# Fitting a nanobody to the edge of a helix

Where a helix lies beside a β-sheet, a binder faces a mixed chemical problem. Greasy side chains invite burial, while nearby charges and backbone groups are comfortable in water and costly to cover. Such a site lies on our target, a fluoroacetyl-CoA-specific thioesterase-like domain-containing protein from a Chloroflexota bacterium.

Target sequence: MIGLMEITSHRSVERLLPEGHTTVGYEVHVRHLAPTAPGATIEVTTRLTEVKGNKLYFDVECREGDKLLGSGIHKRAIVPADF

The binder is a 120-residue nanobody, which starts as: QVQLQESGGGLVQPGGSLRLSCAASGSISIPVNMGWYRQTPGNQRELVATIFIGDLTKYADSLKGRFTISRENAENTVYLQMNSLKPEDTAIYYCKYLQPITTYTDRDYWGQGTQVTVSS

The two are predicted to dock like this:
Amino acid sequence: MIGLMEITSHRSVERLLPEGHTTVGYEVHVRHLAPTAPGATIEVTTRLTEVKGNKLYFDVECREGDKLLGSGIHKRAIVPADF
Amino acid sequence: QVQLQESGGGLVQPGGSLRLSCAASGSISIPVNMGWYRQTPGNQRELVATIFIGDLTKYADSLKGRFTISRENAENTVYLQMNSLKPEDTAIYYCKYLQPITTYTDRDYWGQGTQVTVSS
């Protein structure tokens, strides 16, 4: 769940950056609200909520159909892609 | 829905300056990418300048140094300062706004265009 939230957030803004830039995650605050079975189909949704300089703030949630499995916030920073 | 209102175009002499404005209104959450394109008859629209998330900028190579893109976040407005204008800068200038729709999709919005004519 957490790893997919990070990957999804990273991919959601990658096309919004000029060549030679990417993002790195530095904070995750997520509540796990319900269990899920192995092999269940889940959907992760991220929403960019704020941009402050090179800092990006996301709301993240994970669902199995209508069932909310987890939600929280995620923070990323814009950095040069070469490190 | 997002609407873009361009202004600042017109007729100017060679060597003159113009400042284009584009105000975005409607269902706007966060201004991410905005930019300016231009088009002459019989040609595709070409990039003039983009301001990206985090206020990073990119310019078409041929325009470097003469045009400056900037943004006023409080009003969702992007500007294009055009200096040292030449007759070859004559075109319709279009504002573009990129709106994130989902995690994996976005939507481009375009203004109606504003005519810039550089002629003696």

Numbering runs sequentially along each chain, without an antibody scheme. At the start, all three binding loops (CDR1, CDR2 and CDR3) meet the target's helical Leu16. Other contacts reach the target's neighboring Arg15, loop residues Leu17 and Pro18, and nearby strands.

Each trial applies script-chosen mutations to the baseline, the best design so far. Every gain, loss or tie described here is a computational estimate, and the structures too are computed rather than measured.

## Trial 1: I30L and F52D

I30L rearranges a CDR1 side chain resting on the target's Leu48 and Thr49. F52D puts an acid in place of a CDR2 ring that covers the target's Leu17 and Pro18. As far as predicted binding goes, the pair is very detrimental.

The variant has no reliable placement on the target, so there are no new contacts to inspect. A charge against a nonpolar patch is a plausible cause, but the two mutations cannot be separated.

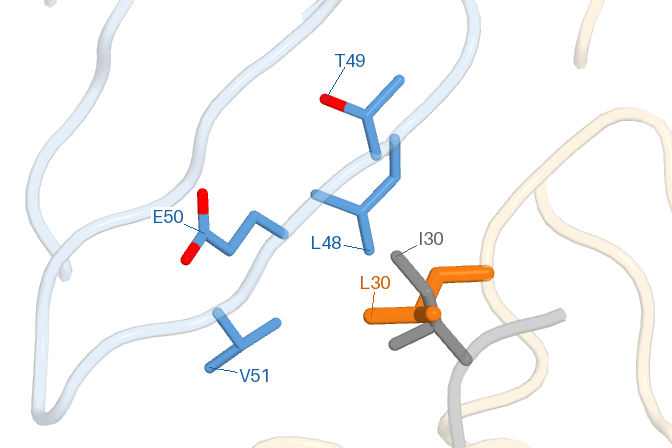
I30L beside the target's Leu48, Thr49, Glu50 and Val51, with the old side chain gray, the new one orange and target residues blue. Each close-up shows one of several predicted models, with close polar atoms joined by dashes; the discussion ignores those that don't recur across predictions.

## Trial 2: N33Q

Asn33 in CDR1 lies against the target's Leu16 and hydrogen-bonds to its backbone. N33Q lengthens the side chain by one carbon. My guess from the modelling is that this weakens binding.

Gln33 loses the hydrogen bond and only grazes Leu16. The amide is unchanged, so the extra length is probably a poor fit.

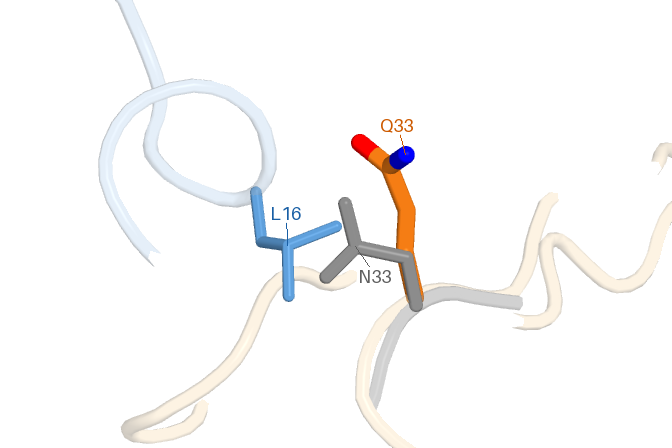
N33Q next to the target's Leu16.

## Trial 3: N33D and D106A

N33D turns the same Leu16-facing amide into an acid, while D106A removes a CDR3 salt bridge to the target's Arg15. Given these mutations, predicted binding drops steeply.

No trustworthy complex emerges. Aspartate cannot donate a hydrogen bond as asparagine does, and alanine offers arginine little surface, so either change could contribute.

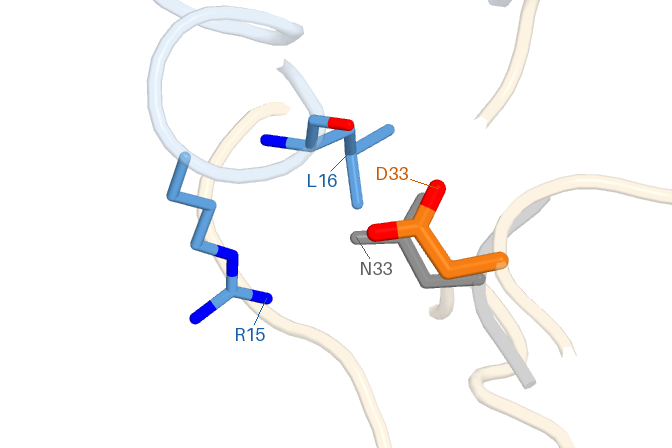
N33D with the target's Arg15 and Leu16.

## Trial 4: N33P and D106L

N33P replaces the amide bonded to the target's Leu16 backbone with a rigid ring. D106L replaces the acid paired with the target's Arg15 with a hydrocarbon. For binding the target, the combination is predicted to be beneficial, and it becomes the baseline.

Pro33 sits against Leu16, and Leu106 meets both Arg15 and Leu16. Elsewhere, the binder's Ile53 gains a backbone-to-backbone hydrogen bond with Leu16, its Phe52 reaches that leucine, and its Pro31 meets the target's Val51. In exchange, the binder's Val32 leaves Leu16, Ile53 leaves Val51, and Thr103 loses its hydrogen bond to Arg15.

The interface seems to resettle around nonpolar contacts that outweigh the lost polar ones. The credit belongs to the pair.

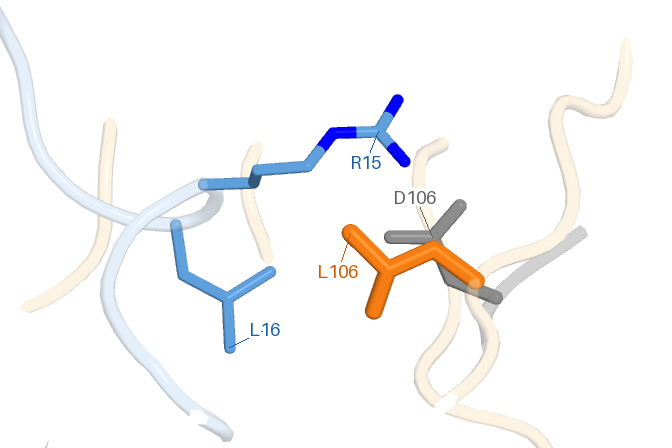
D106L with the target's Arg15 and Leu16.

## Trial 5: T102G

T102G strips the side chain from a CDR3 residue that has no lasting contact with the target. My reading of the prediction is that it strengthens binding, and the mutation is carried forward.

Gly102 makes no lasting contact either, but the binder's nearby Tyr104 now lies against the target's Arg11 and Ser12. Glycine allows backbone angles that threonine resists, which may let the loop bring that ring to the helix.

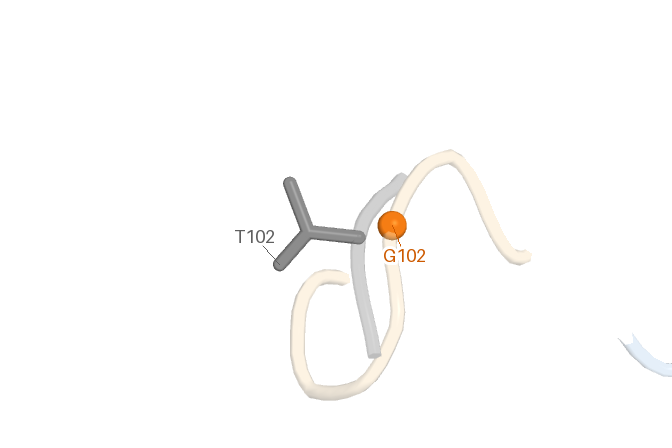
T102G, with no target residue close enough to draw.

## Trial 6: L98I and Y104T

In CDR3, L98I moves the branch of a side chain touching the target's Leu16. Y104T removes the ring lying along the target's Thr8, Arg11 and Ser12. With both in place, computed binding falls sharply.

Ile98 has no steady partner, and Thr104 merely brushes the target's Arg15. The binder also loses the Ile53 backbone bond and Ile30's contact with the target's Glu50. Both new side chains branch close to the backbone and may lack the reach to cover the helix.

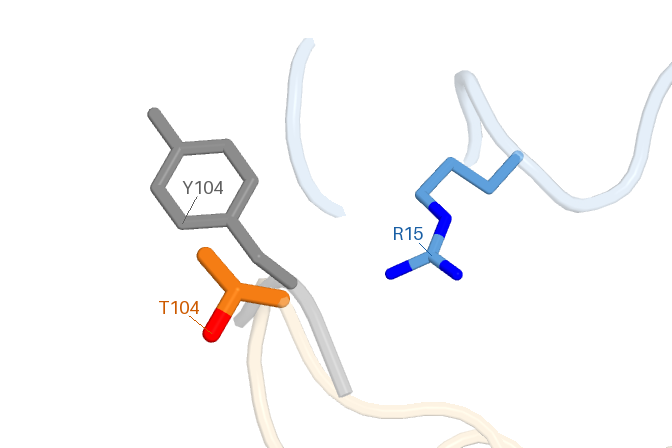
Y104T near the target's Arg15, with the old binder laid onto the new pose.

## Trial 7: I53L and L56Q

I53L reshapes a CDR2 residue nestled among the target's Leu16, Leu17, Leu56 and Ile78. L56Q makes the binder's own Leu56 polar where it meets the target's Pro18 and His21. In terms of modelled binding, the pair is strongly detrimental.

Leu53 keeps the backbone bond and touches a broad set of nonpolar residues, but Gln56 holds only Pro18. The binder's Phe52 and Pro100 both come away from Leu16. Losing hydrophobic cover over His21 is a reasonable suspect, though this trial does not isolate it.

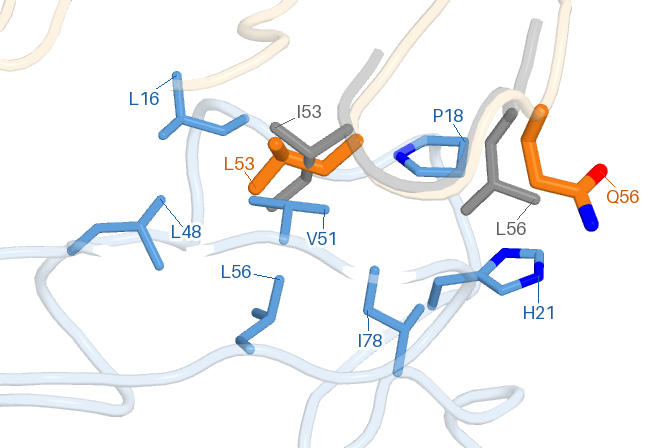
I53L and L56Q among the target's Leu16, Pro18, His21, Leu48, Val51, Leu56 and Ile78.

## Trial 8: L56D

L56D alone puts a charge on the CDR2 position facing the target's Pro18 and His21. Going by the computation, I expect it to weaken binding greatly.

Asp56 keeps Pro18 and loses His21, as glutamine does. The binder's Phe52 again leaves the target's Leu16, while Ile53 loses its backbone bond and its contact with Leu17. Leucine at binder position 56 apparently helps seat the rest of CDR2.

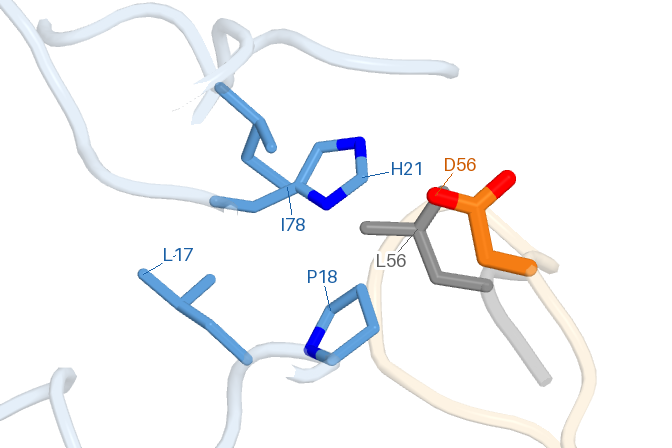
L56D with the target's Leu17, Pro18, His21 and Ile78.

## Trial 9: I53V and T103Y

I53V shortens the CDR2 side chain in the target's leucine-rich patch. T103Y puts a large ring on a CDR3 residue that hydrogen-bonds to the backbone of the target's Thr46. Given the two together, predicted binding plunges.

The nanobody cannot be placed with confidence. Valine may underfill the patch, or tyrosine may fit badly beside the strand, but no contacts are available to decide.

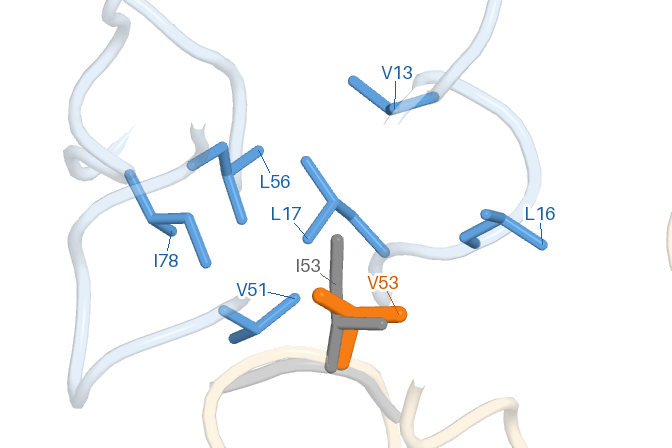
I53V among the target's Val13, Leu16, Leu17, Val51, Leu56 and Ile78.

## Trial 10: V32F and P100L

V32F enlarges a CDR1 residue that currently has no steady hold on the target. P100L changes a CDR3 proline touching the target's Leu16. As far as binding goes, the pair is predicted to be beneficial, and both join the baseline.

Phe32 reaches Leu16, and Leu100 spans the target's Ser12 and Leu16, although the binder's Leu106 gives up its own contact with Leu16. The larger side chains probably bury more of the helix face, with the share due to each unknown.

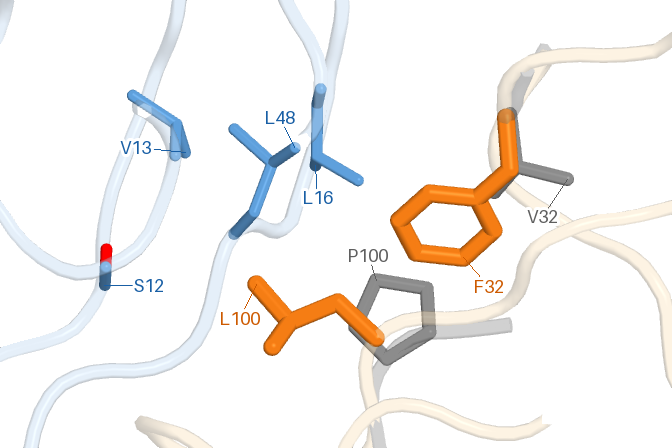
P100L and V32F with the target's Ser12, Val13, Leu16 and Leu48.

## Trial 11: F32Y and Y104F

F32Y adds a hydroxyl to the ring on the target's Leu16. Y104F takes one from the ring along the target's Thr8, Arg11 and Ser12. My guess from the prediction is that binding is about unchanged, so the baseline stays.

Both rings keep their partners. That suggests the rings matter more than the hydroxyls, unless opposing effects cancel.

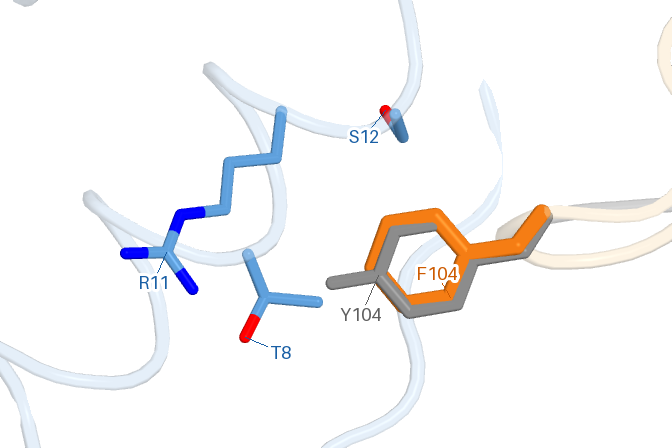
Y104F beside the target's Thr8, Arg11 and Ser12.

## Trial 12: I53L and G54D

I53L again alters the residue among the target's Leu16, Leu17, Leu56 and Ile78. G54D adds an acid next door, where glycine only skims the target's Val51, Gly53 and Ile78. With these mutations, computed binding stays roughly level, and neither is kept.

Leu53 loses Ile78 but retains the leucines and the backbone bond, while Asp54 meets the target's Gly53 and Asn54. Leucine thus seems tolerable here, which points toward L56Q as the main problem in trial 7, although Asp54 could be compensating.

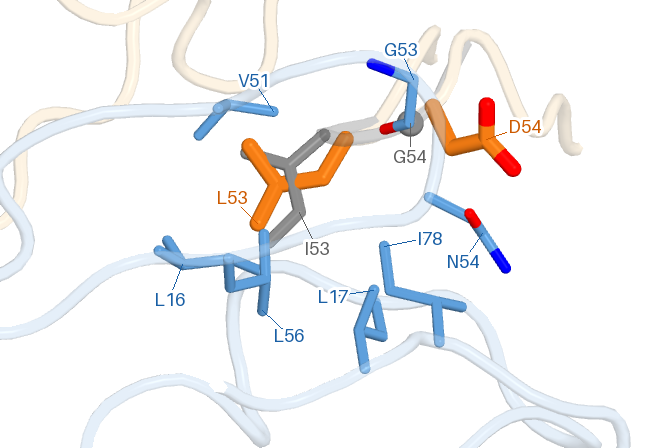
I53L and G54D with the target's Leu16, Leu17, Val51, Gly53, Asn54, Leu56 and Ile78.

## Trial 13: L100Y

L100Y puts an aromatic ring on the CDR3 position spanning the target's Ser12 and Leu16. For predicted binding, it is highly detrimental.

Tyr100 keeps those partners, adds the target's Arg47 and Leu48, and hydrogen-bonds to the backbone of Thr46. These contacts do not explain the loss. Perhaps the ring crowds the space between helix and strand.

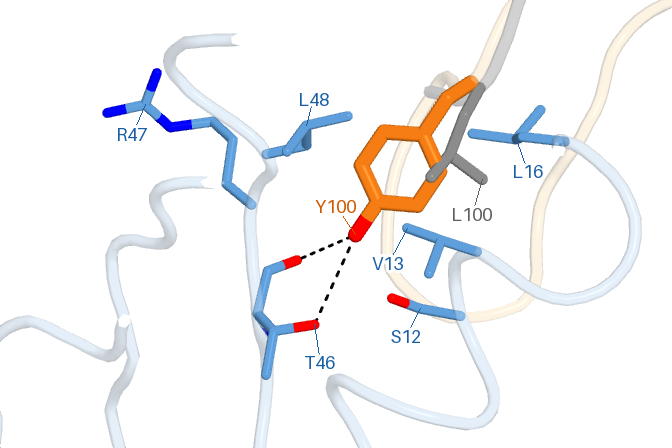
L100Y among the target's Ser12, Val13, Leu16, Thr46, Arg47 and Leu48.

## Trial 14: F52L

F52L swaps the CDR2 ring over the target's Leu16, Leu17 and Pro18 for a smaller hydrophobic group. From the modelling, I expect it to weaken binding.

Leu52 touches the same residues, so no missing partner accounts for the result. A broad, flat ring may simply cover this stretch more completely.

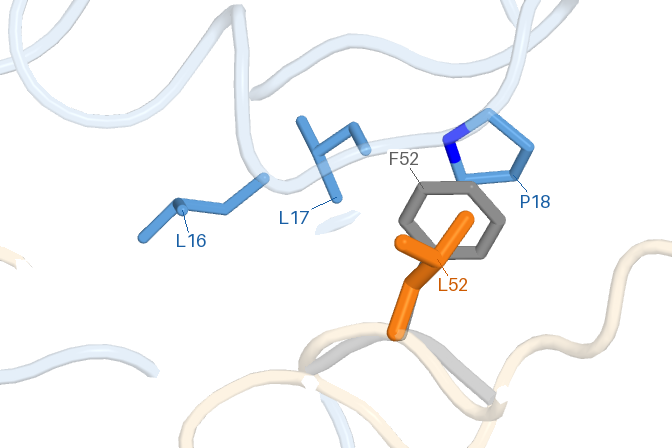
F52L over the target's Leu16, Leu17 and Pro18.

## Trial 15: T105G

T105G removes a CDR3 side chain that has no persistent target contact in the baseline. Given this mutation, predicted binding holds about steady, and the baseline is unchanged.

Gly105 also has no persistent contact, and the neighboring Tyr104 loses touch with the target's Thr8. The benefit of glycine at position 102 therefore looks specific to that point in the loop.

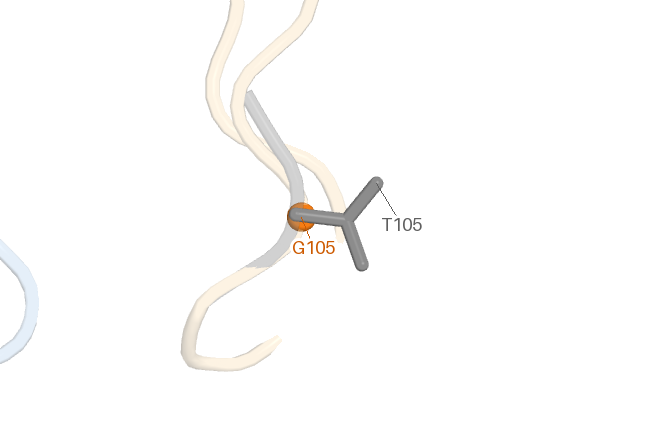
T105G, with no target residue near enough to be shown.

## Trial 16: P31I and F32Y

P31I replaces the CDR1 proline resting on the target's Val51, and F32Y adds a hydroxyl to the ring on the target's Leu16. Where computed binding is concerned, the pair is severely detrimental.

No dependable binding arrangement is found. Since Tyr32 is tolerated in trial 11, suspicion falls on losing Pro31, whose rigidity may shape the loop. Neither mutation is tested alone, however.

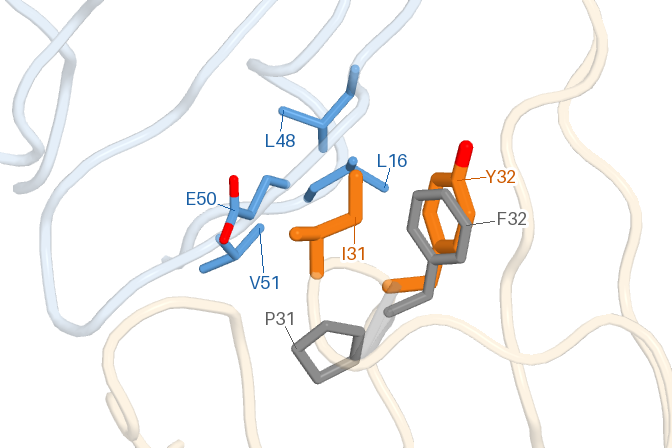
P31I and F32Y laid onto the earlier design's pose, with the target's Leu16, Leu48, Glu50 and Val51.

## Trial 17: P33L

P33L replaces the compact CDR1 ring against the target's Leu16 with a longer, more flexible side chain. My reading of the prediction is that binding weakens greatly.

Leu33 still meets Leu16, but the binder's Pro31 comes off the target's Val51. Together with the glutamine result, this suggests a position with little room, where proline may also hold CDR1 in shape.

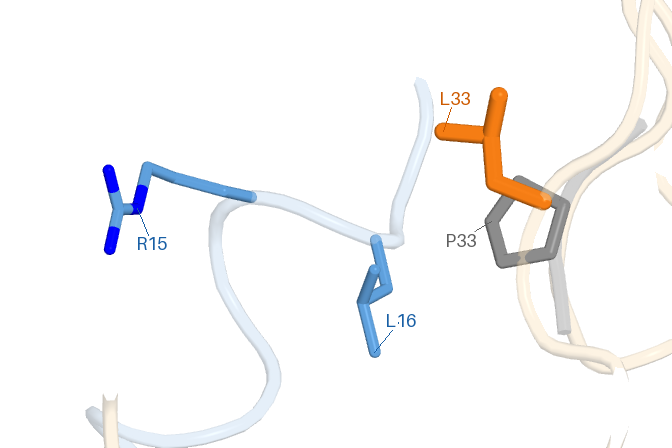
P33L with the target's Arg15 and Leu16.

## Trial 18: L56F and L100F

Two binder leucines become aromatic: L56F facing the target's Pro18 and His21, and L100F facing its Ser12 and Leu16. With both changes, modelled binding drops a long way.

The rings keep those partners, and Phe56 adds the target's Ile78, so the contacts offer no clear explanation. Excess bulk at position 100 would agree with the tyrosine result, but Phe56 may contribute too.

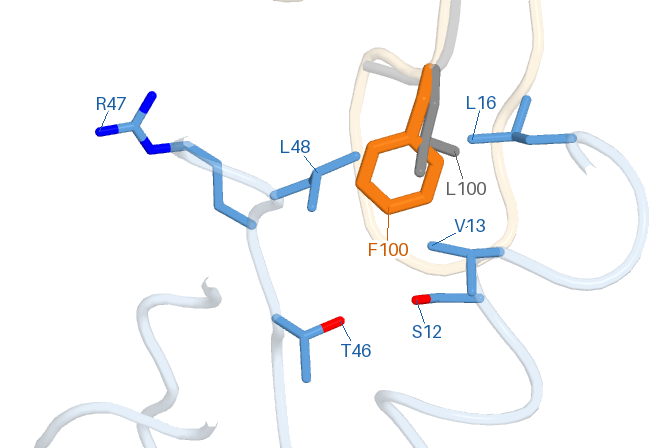
L100F among the target's Ser12, Val13, Leu16, Thr46, Arg47 and Leu48.

## What this target wants

The best design is the baseline from trial 10, carrying V32F, N33P, P100L, T102G and D106L. It is predicted to bind far better than the start, and its interface is modelled with confidence.

Final sequence: QVQLQESGGGLVQPGGSLRLSCAASGSISIPFPMGWYRQTPGNQRELVATIFIGDLTKYADSLKGRFTISRENAENTVYLQMNSLKPEDTAIYYCKYLQLIGTYTLRDYWGQGTQVTVSS

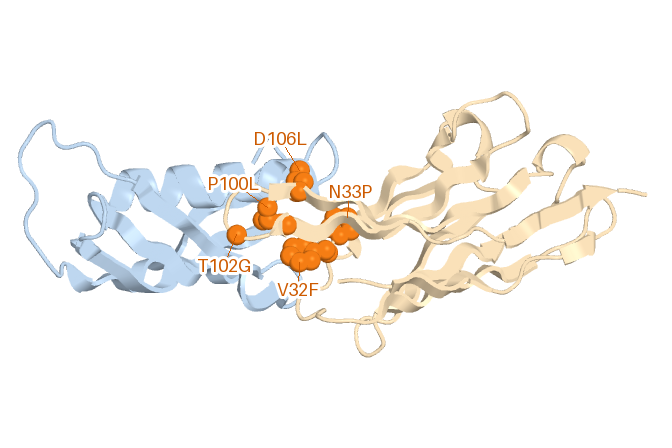
The whole final complex, with the target pale blue, the binder pale orange and side chains that differ from the start as orange spheres.

The predictions favor a nonpolar collar around the target's Leu16, built from the binder's Phe32, Pro33, Phe52, Ile53, Leu98 and Leu100. Shape matters within it: a compact proline at 33, an aromatic ring at 52, and apparently a ring at 32 and mid-sized aliphatic groups at 53, 98 and 100. Ile53 also supplies a backbone hydrogen bond to Leu16.

Around that center, the favored binder keeps its Leu56 on the target's Pro18 and His21, and sets Ile30 and Pro31 along the target strand from Leu48 to Val51. In CDR3, Gly102 seems to help a ring at 104 lie along the helix, Thr103 bonds to the target's Thr46 backbone, and Leu106 meets the target's Arg15 without a salt bridge.

The predictions argue against polar residues at binder position 56, a smaller side chain at 52, longer ones at 33 and aromatic bulk at 100. Less directly, they caution against giving up Pro31 or the ring at 104. They favor side chains that fit the available space, even over ones that touch more of the target.